# Antibody substitutions against an ArsR family regulator

The target was an ArsR family transcriptional regulator from Candidatus Verstraetearchaeota.

Target sequence: MDDKEFSNVAPLDLVILDLLRKKDGSLKDNELFEMLKTMIKDISYSKLNKALMKLELRGKINVSSLKKERLITLKSKEA

Starting antibody Fv, numbered sequentially along each chain: VH: QVQLQQSAAELARPGASVKMSCKASGYTFTYFDMHWVKQRPGQGLEWIGYIEIENGNTEYNQNFKDKTTLTADKSSSTAYMQLNSLTSEDSAVYYCARDRFAVPFSYWGQGTLVTVSA VL: DIVLTQSPASLAVSLGQRATISCRASESVSDDGINLLNWFQQTPGQPPKLLIYGGSRLASGVPARFSGSGSGTDFSLNIHPMEEDDTAMYFCQQSLSSPYTFGGGTKLEIK

Structure prediction before any mutation:
Amino acid sequence: MDDKEFSNVAPLDLVILDLLRKKDGSLKDNELFEMLKTMIKDISYSKLNKALMKLELRGKINVSSLKKERLITLKSKEA
Amino acid sequence: QVQLQQSAAELARPGASVKMSCKASGYTFTYFDMHWVKQRPGQGLEWIGYIEIENGNTEYNQNFKDKTTLTADKSSSTAYMQLNSLTSEDSAVYYCARDRFAVPFSYWGQGTLVTVSA
Amino acid sequence: DIVLTQSPASLAVSLGQRATISCRASESVSDDGINLLNWFQQTPGQPPKLLIYGGSRLASGVPARFSGSGSGTDFSLNIHPMEEDDTAMYFCQQSLSSPYTFGGGTKLEIK
């Protein structure tokens, strides 16, 4: 058993959700990436995309196109 | 609008090497990994590996680790796969594929046929 | 490696009827309540086309007559009603852990 199993469980997904909450529920992917670079040593778009895929599948976020960028929003059922 | 244009079919002898290309257009090349998939005629699909375009890091299926080298040229928006020490088992169609946002393997190239014959 | 076993290997279905293709994984392809299991369609001479991701989510532009279900190790692709254009090979694929393995494929035909 190696560090990857323990270190990968919570931080990135939870950090993304926390940052989205702090930014009024939405962020562009480049804004999110720049914030993550200050917090996580080895962040990459590959890791970000994998985390976003899992969060979207869990119904926590929506990822949509905005010109040449992606807009990431917290998913809500409220009117 | 997203396109992955692969290089032409290759005919090679056993023991040789081939290097094929996958030219990307219609998106920011460095934002997405490029995956490669093998399909022998009339058979299933086998994942080869991917390259993180941004930093050049690679991950390989262990069956292809000593067979293949994945690279990319950011300036030409082109990913490459080199196959070494070719045998008849390497005769196949090779695809490049990219994710669409959080949706896996949404875009595929048209494939490059490699034929290895003595 | 996670082995994906598809059944049947070949299936013939009358127009308008239901086709069901199974994919069984050698270990769970679920992670924290999500299924990392995808389905692809491939017609001869064409690259694979994504149909279903996340076990049950329709890819963009895929008709609603395609559906996916299952969790853990057991998954199904359903096509109802069967149409002529659905004659193809179908593959499941797991994206939970490297290497991202594919099932052996199911050939689906009319009749």
């Amino acid at each position: 058993m190696d560090d990857k199993e323990f270190s990968n469980v919570a931080p990135l997904d939870l950090v993304i959700l926390d940052l989205l909450r702090k930014k009024d529920g939405s962020l562009k992917d480049n804004e999110l990436f720049e914030m993550l670079k200050t917090m996580i040593k080895d962040i990459s778009y590959s890791k970000l995309n994998k985390a976003l895929m899992k969060l979207e599948l869990r119904g926590k976020i929506n990822v949509s196109s905005l010109k040449k960028e992606r807009l990431i929003t917290l998913k809500s059922k409220e009117a | 609008q997203v396109q992955l244009q692969q290089s032409a079919a290759e005919l090679a002898r056993p023991g040789a090497s081939v290097k094929m290309s996958c030219k990307a257009s219609g998106y920011t090349f460095t934002y997405f990994d490029m995956h490669w998939v093998k399909q022998r005629p009339g058979q299933g699909l086998e994942w080869i590996g991917y390259i993180e375009i941004e930093n050049g890091n690679t991950e390989y299926n262990q069956n292809f680790k000593d067979k293949t080298t994945l690279t990319a040229d950011k300036s030409s928006s082109t990913a490459y796969m080199q196959l070494n020490s070719l045998t008849s088992e390497d005769s196949a169609v090779y695809y490049c594929a990219r994710d669409r946002f959080a949706v896996p393997f949404s875009y595929w190239g048209q494939g490059t046929l490699v034929t290895v014959s003595a | 490696d996670i082995v994906l076993t598809q059944s049947p290997a070949s299936l013939a279905v009358s127009l308008g009827q239901r086709a069901t293709i199974s994919c069984r994984a050698s270990e769970s392809v679920s992670d924290d309540g999500i299924n990392l299991l995808n389905w692809f369609q491939q017609t001869p001479g064409q690259p694979p086309k994504l149909l279903i991701y996340g076990g049950s989510r329709l890819a963009s532009g895929v008709p609603a007559r395609f559906s996916g279900s299952g969790s853990g190790t057991d998954f199904s692709l359903n096509i109802h009603p069967m149409e002529e254009d659905d004659t193809a090979m179908y593959f499941c694929q797991q994206s939970l852990s490297s290497p991202y393995t594919f099932g052996g494929g199911t050939k689906l035909e009319i009749k």

All structures and binding effects described here were computed, not measured.

## Heavy CDR1 and light CDR2

With heavy Y27Q, the antibody was predicted to bind the target more tightly, and this design became the current lead. Neither the tyrosine nor the glutamine at this CDR-H1 position kept a steady contact with the target, so the contacts did not explain the gain.

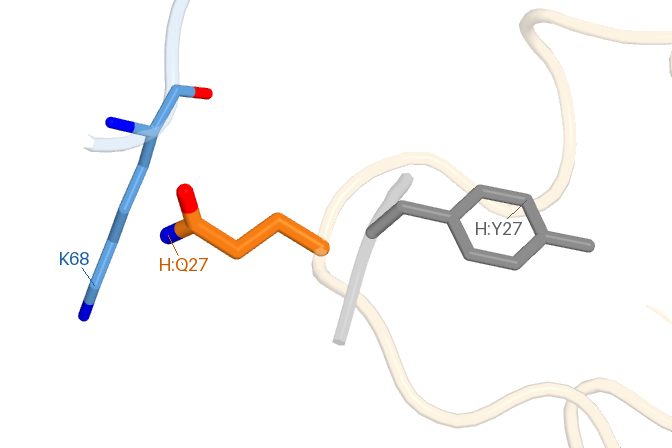
Heavy Y27Q and target K68, with the old binder laid onto the new pose, the old side chain in gray, the new one in orange and the target residue in blue. Each close-up shows one of several predicted models, with close polar atoms joined by dashes; the text goes by what most predictions agree on, which may be fewer bonds.

Following light R57Y, the modelled complex was far less stable, and the substitution was dropped. In CDR-L2, the arginine had hydrogen-bonded to the backbone of target E56 and L57 and rested against L57. The variant could not be placed reliably on the target; a rigid aromatic ring may have fitted poorly where a flexible, positive side chain had reached the backbone.

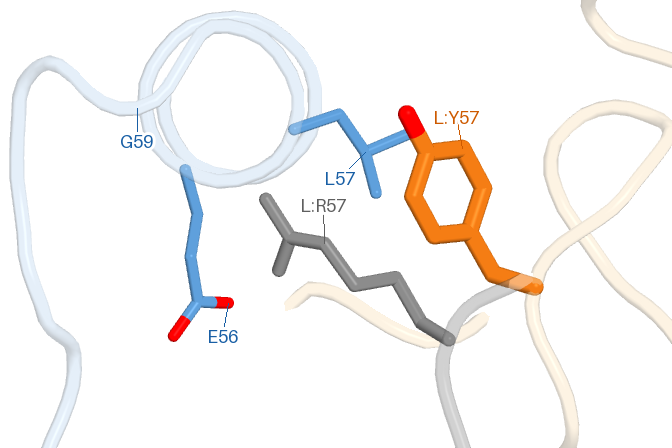
Light R57Y with target E56, L57 and G59.

## Across the heavy loops and light CDR1

According to the prediction, heavy E52A made the antibody much worse at holding the target. This CDR-H2 glutamate had packed against target S46, and with alanine no dependable binding arrangement emerged. That modest contact alone hardly accounted for so large a loss.

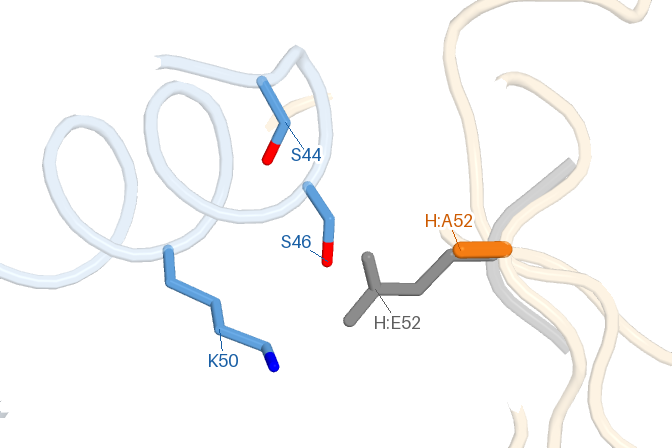
Heavy E52A laid onto the earlier pose, with target S44, S46 and K50.

The heavy A102D design was expected to bind about as strongly as the current lead, which kept its alanine. That CDR-H3 residue had touched target M53, whereas aspartate lay against target E56 and V63. The new packing may have offset the cost of bringing two negative charges together.

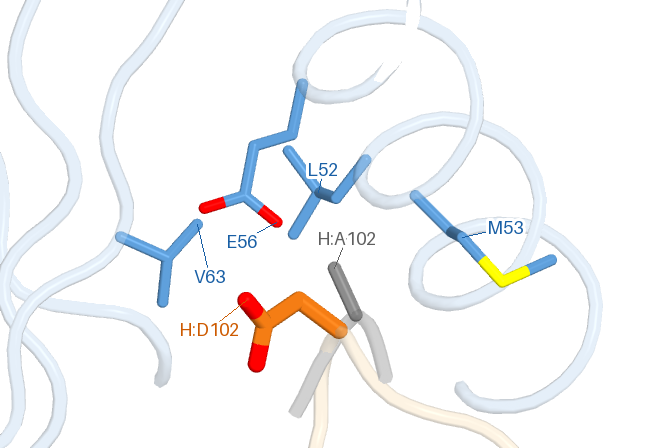
Heavy A102D with target L52, M53, E56 and V63.

Predicted affinity decreased with heavy F32E. The CDR-H1 phenylalanine had leaned on target N49 and R70, while the variant's position on the target was uncertain. Glutamate can pair with arginine, but this spot seemed to prefer the broad face of a ring.

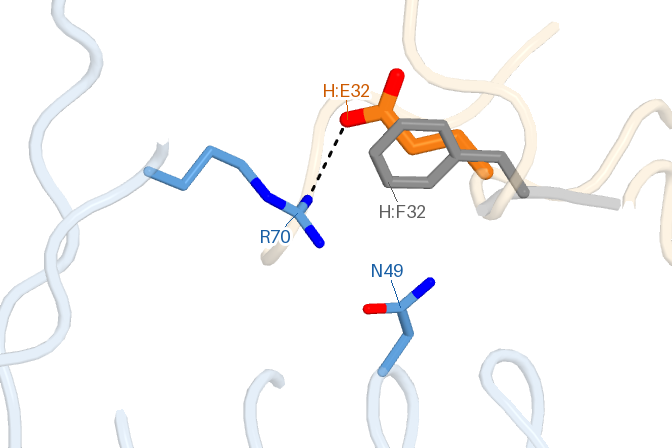
Heavy F32E with target N49 and R70.

Set against the current lead, the design combining heavy Y31G with light D31Y/I34N was computed to bind far more weakly. Heavy Y31 had packed against target Y45 and made a backbone hydrogen bond to target N49. In CDR-L1, light D31 had formed a salt bridge with target K54, and light I34 had nestled against target K54, L57 and R58. No convincing complex was found for the variant. Lost packing and a lost charge pair were plausible causes, but their effects could not be separated.

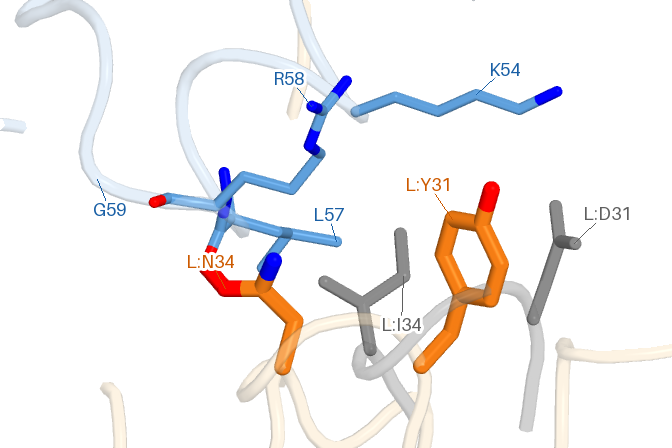
Light D31Y/I34N with target K54, L57, R58 and G59.

## Heavy CDR2 beside target S46 and K50

With heavy E52L, the modelled antibody bound much less tightly. Leucine kept roughly the bulk that glutamate had presented to target S46, yet the variant had no well-defined placement. Filling the space was apparently not enough.

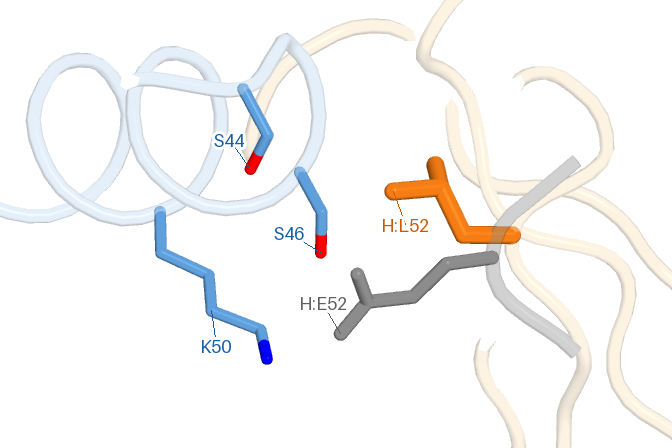
Heavy E52L laid onto the earlier pose, with target S44, S46 and K50.

Following heavy E52H, the predicted complex was far less stable, and glutamate stayed. Histidine can form hydrogen bonds, but the structure was too uncertain to show whether it met target S46. Small, hydrophobic and polar replacements had all fared badly, suggesting that the carboxylate itself mattered, although no salt bridge had been seen.

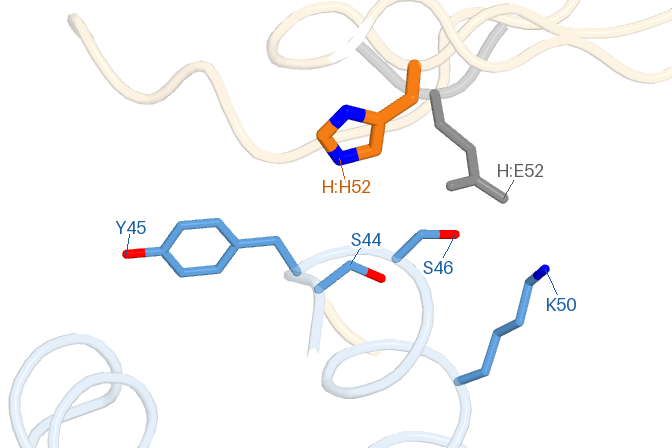
Heavy E52H laid onto the earlier pose, with target S44, Y45, S46 and K50.

By the prediction, heavy Y50L left the antibody no better or worse at holding the target, and it was not adopted. Tyrosine had hydrogen-bonded to target K50, while leucine made no lasting contact. That bond therefore looked dispensable.

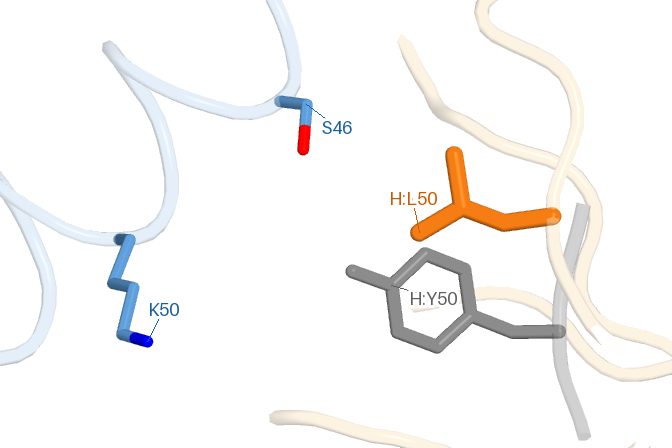
Heavy Y50L with target S46 and K50.

## The CDR1 loops of both chains

The light I34V design was predicted to bind about as strongly as the current lead, so isoleucine remained. Valine met the same target residues, K54, L57 and R58, and elsewhere heavy Y31 picked up a contact with target N30. A slightly shorter aliphatic side chain seemed sufficient, probably because the stems of lysine and arginine offer a greasy surface beside the leucine.

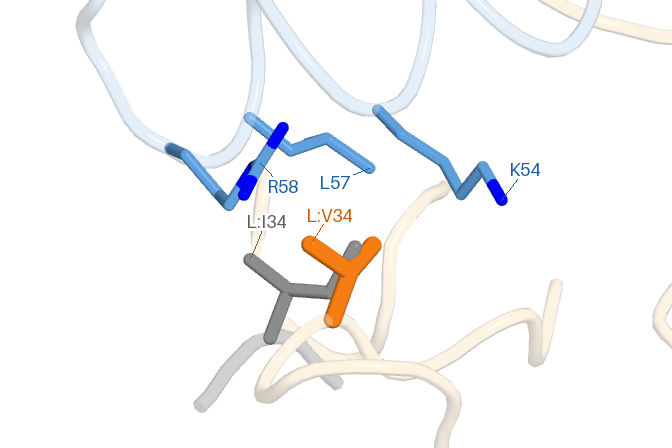
Light I34V with target K54, L57 and R58.

Computed affinity increased with heavy Y31R, and this design became the current lead. Arginine preserved both the packing against target Y45 and the backbone hydrogen bond to target N49, while adding a salt bridge to target D29. Its long stem probably stood in for the ring as its charged tip reached a partner that tyrosine had left unused.

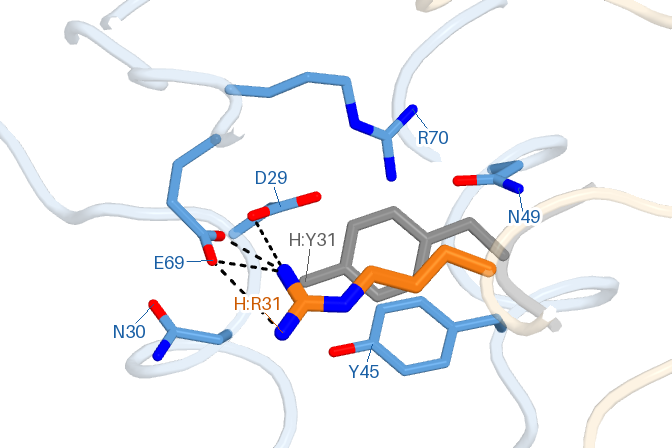
Heavy Y31R with target D29, N30, Y45, N49, E69 and R70.

## Heavy CDR3 and the surrounding loops

Compared with the current lead, the design carrying heavy F101N and light R57K/S95Q was predicted to bind far more tightly, and all three substitutions were carried forward. Heavy F101 had rested against target S65 and R70. Asparagine instead packed against target V63, S64 and R70, hydrogen-bonded to S65 and made a backbone hydrogen bond to R70. A compact amide plausibly suited these partly polar strands.

Light K57 gave up the arginine's hydrogen bonds and only grazed target L57, while light Q95 in CDR-L3 reached target M53, where serine had made no steady contact. Elsewhere, heavy T28 gained a hydrogen bond to the backbone of target K68, and heavy A102 shifted from target M53 to E56 and V63. No single substitution could be credited with the gain.

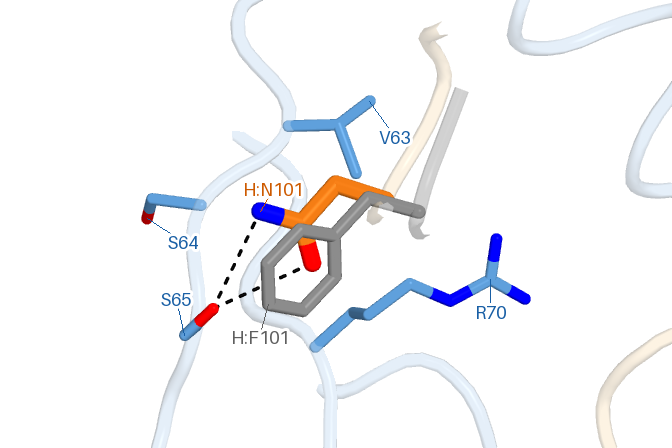
Heavy F101N with target V63, S64, S65 and R70.

With heavy R31K/N101G and light Q95S, the antibody was expected to bind much less tightly. Heavy K31 kept the salt bridge to target D29, the packing against Y45 and the backbone bond to N49. It lacked the salt bridge to target E69 and the hydrogen bond to Y45 that arginine made in the current lead. Heavy G101 retained only its backbone bond to target R70, and light S95 let go of target M53. Heavy A102 returned to target M53, and heavy E54 stopped packing against target Y45. The loss probably reflected this thinning of contacts, though each substitution's share was unclear.

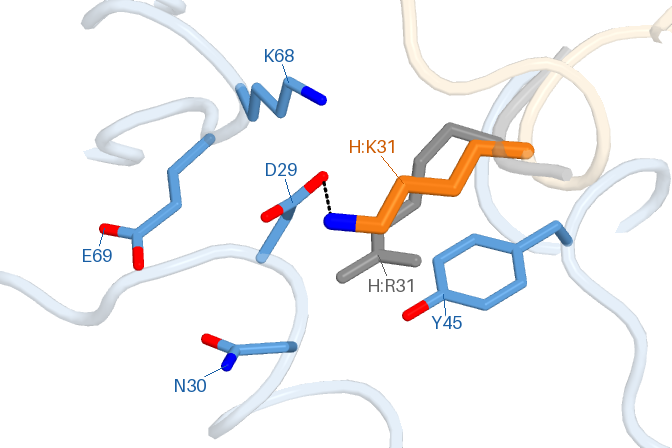
Heavy R31K with target D29, N30, Y45, K68 and E69.

Following light I34L, the modelled complex was about equally stable, and the current lead stood. Leucine covered target K54, L57 and R58, as isoleucine and valine had, suggesting that aliphatic character mattered more than exact shape. Heavy A102 gained a contact with target L52, while light D31 lost its backbone bond to target R58 and light Q95 left target M53.

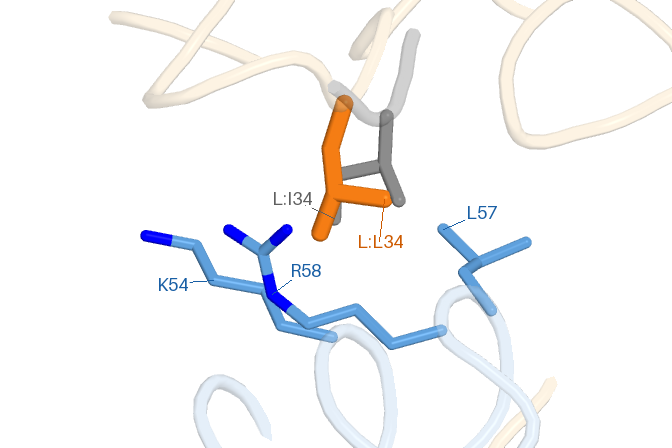
Light I34L with target K54, L57 and R58.

According to the prediction, heavy E54S made little difference to the antibody's hold, and it was not kept. The CDR-H2 glutamate had lain against target Y45 and hydrogen-bonded to its backbone, whereas serine merely brushed it. Unlike nearby heavy E52, this glutamate appeared replaceable.

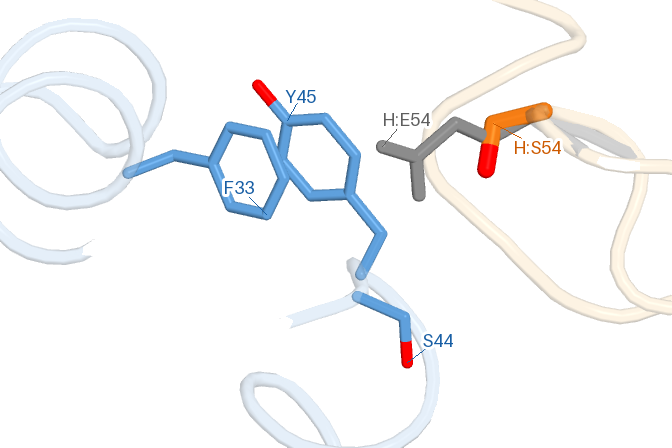
Heavy E54S with target F33, S44 and Y45.

The design with heavy N101R and light I34R/L36A was computed to bind far less strongly than the current lead. It removed the asparagine that met target V63, S64, S65 and R70, the isoleucine that covered target K54, L57 and R58, and a leucine that skimmed target M53 and L57. No trustworthy arrangement resulted. Crowding at heavy 101, or repulsion between light R34 and target K54 and R58, could have contributed, but neither was isolated.

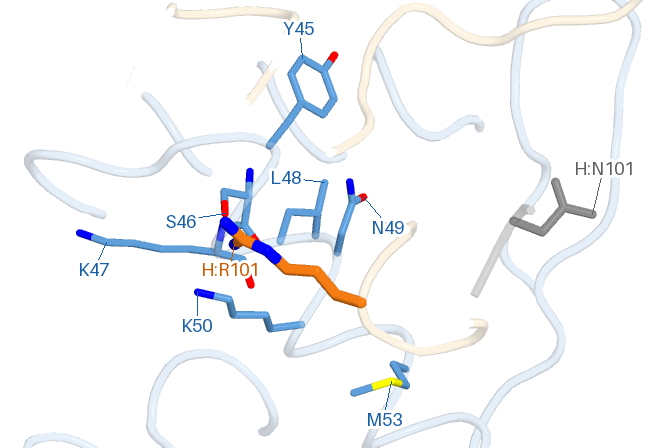
Heavy N101R laid onto the earlier pose, with target Y45 through K50 and M53.

Predicted affinity fell sharply with heavy Y50F/V103M and light G54L. Heavy F50 lost the hydrogen bond to target K50 and only brushed S46, and heavy M103 lost valine's faint contact with target E56. In CDR-L2, light L54 pressed against target M53 and L57, where glycine had scarcely reached L57.

Heavy F32 and A102 gained contacts with target N49 and M53, respectively. However, heavy R31 lost its salt bridge to target E69, heavy E54 its bond to the backbone of target Y45, and heavy N101 its contact with target V63. Since the K50 bond had looked dispensable earlier, added bulk may have shifted the fit, though no one substitution could be blamed.

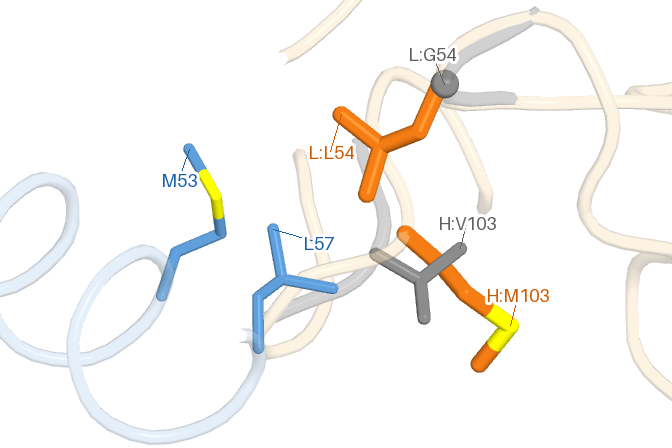
Light G54L and heavy V103M with target M53 and L57, the old binder laid onto the new pose.

Side by side, the heavy V103A design and the current lead were predicted to bind about the same, so valine stayed. Alanine gave up the glancing contact with target E56, which gained a hydrogen bond from light Y53 in the framework. Light D31 lost its backbone bond to target R58, and light Q95 its contact with target M53, again at no evident net cost.

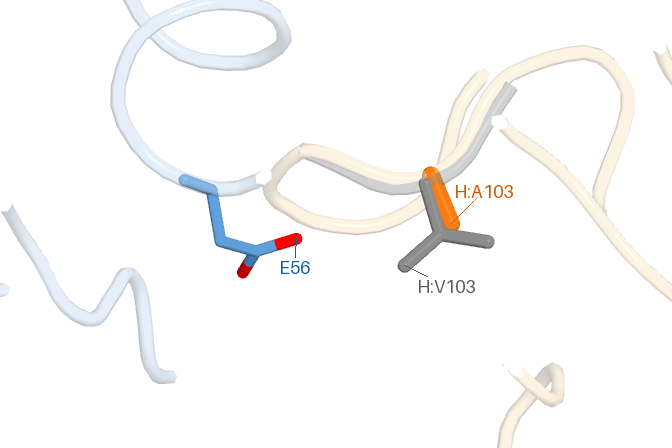
Heavy V103A with target E56.

## What this target wants from a binder

The best design carried heavy Y27Q/Y31R/F101N and light R57K/S95Q. It was predicted to bind far more tightly than the starting antibody, with a confidently modelled interface.

Its sequence: VH: QVQLQQSAAELARPGASVKMSCKASGQTFTRFDMHWVKQRPGQGLEWIGYIEIENGNTEYNQNFKDKTTLTADKSSSTAYMQLNSLTSEDSAVYYCARDRNAVPFSYWGQGTLVTVSA VL: DIVLTQSPASLAVSLGQRATISCRASESVSDDGINLLNWFQQTPGQPPKLLIYGGSKLASGVPARFSGSGSGTDFSLNIHPMEEDDTAMYFCQQQLSSPYTFGGGTKLEIK

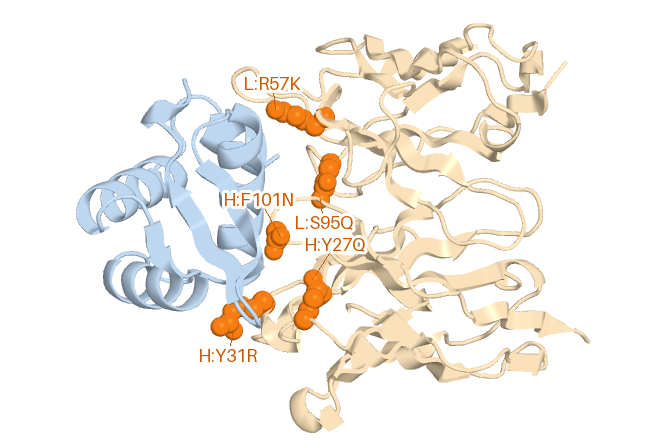
The whole final complex, with the target in pale blue, the antibody in pale orange and the side chains that differ from the start as orange spheres.

On the heavy chain, the predictions favored arginine at 31, reaching target D29, E69 and Y45, phenylalanine at 32 against target R70, and glutamate at 52 beside target S46. They also favored a compact, polar asparagine at 101 along the target's strands, although it arrived together with light K57 and Q95. Heavy Q27 helped for no visible reason.

On the light chain, they favored an aliphatic residue at 34 against target K54, L57 and R58, with acidic light D31 and D32 pairing with the positive charges there. Heavy 50, 54, 102 and 103 each tolerated the one substitution tried alone.

The predictions argued against replacing heavy E52, putting glutamate at heavy 32 or putting tyrosine at light 57. With less certainty, because the substitutions came in groups, they also discouraged glycine at heavy 31 or 101, arginine at heavy 101, a polar or positive residue at light 34, and extra bulk at light 54.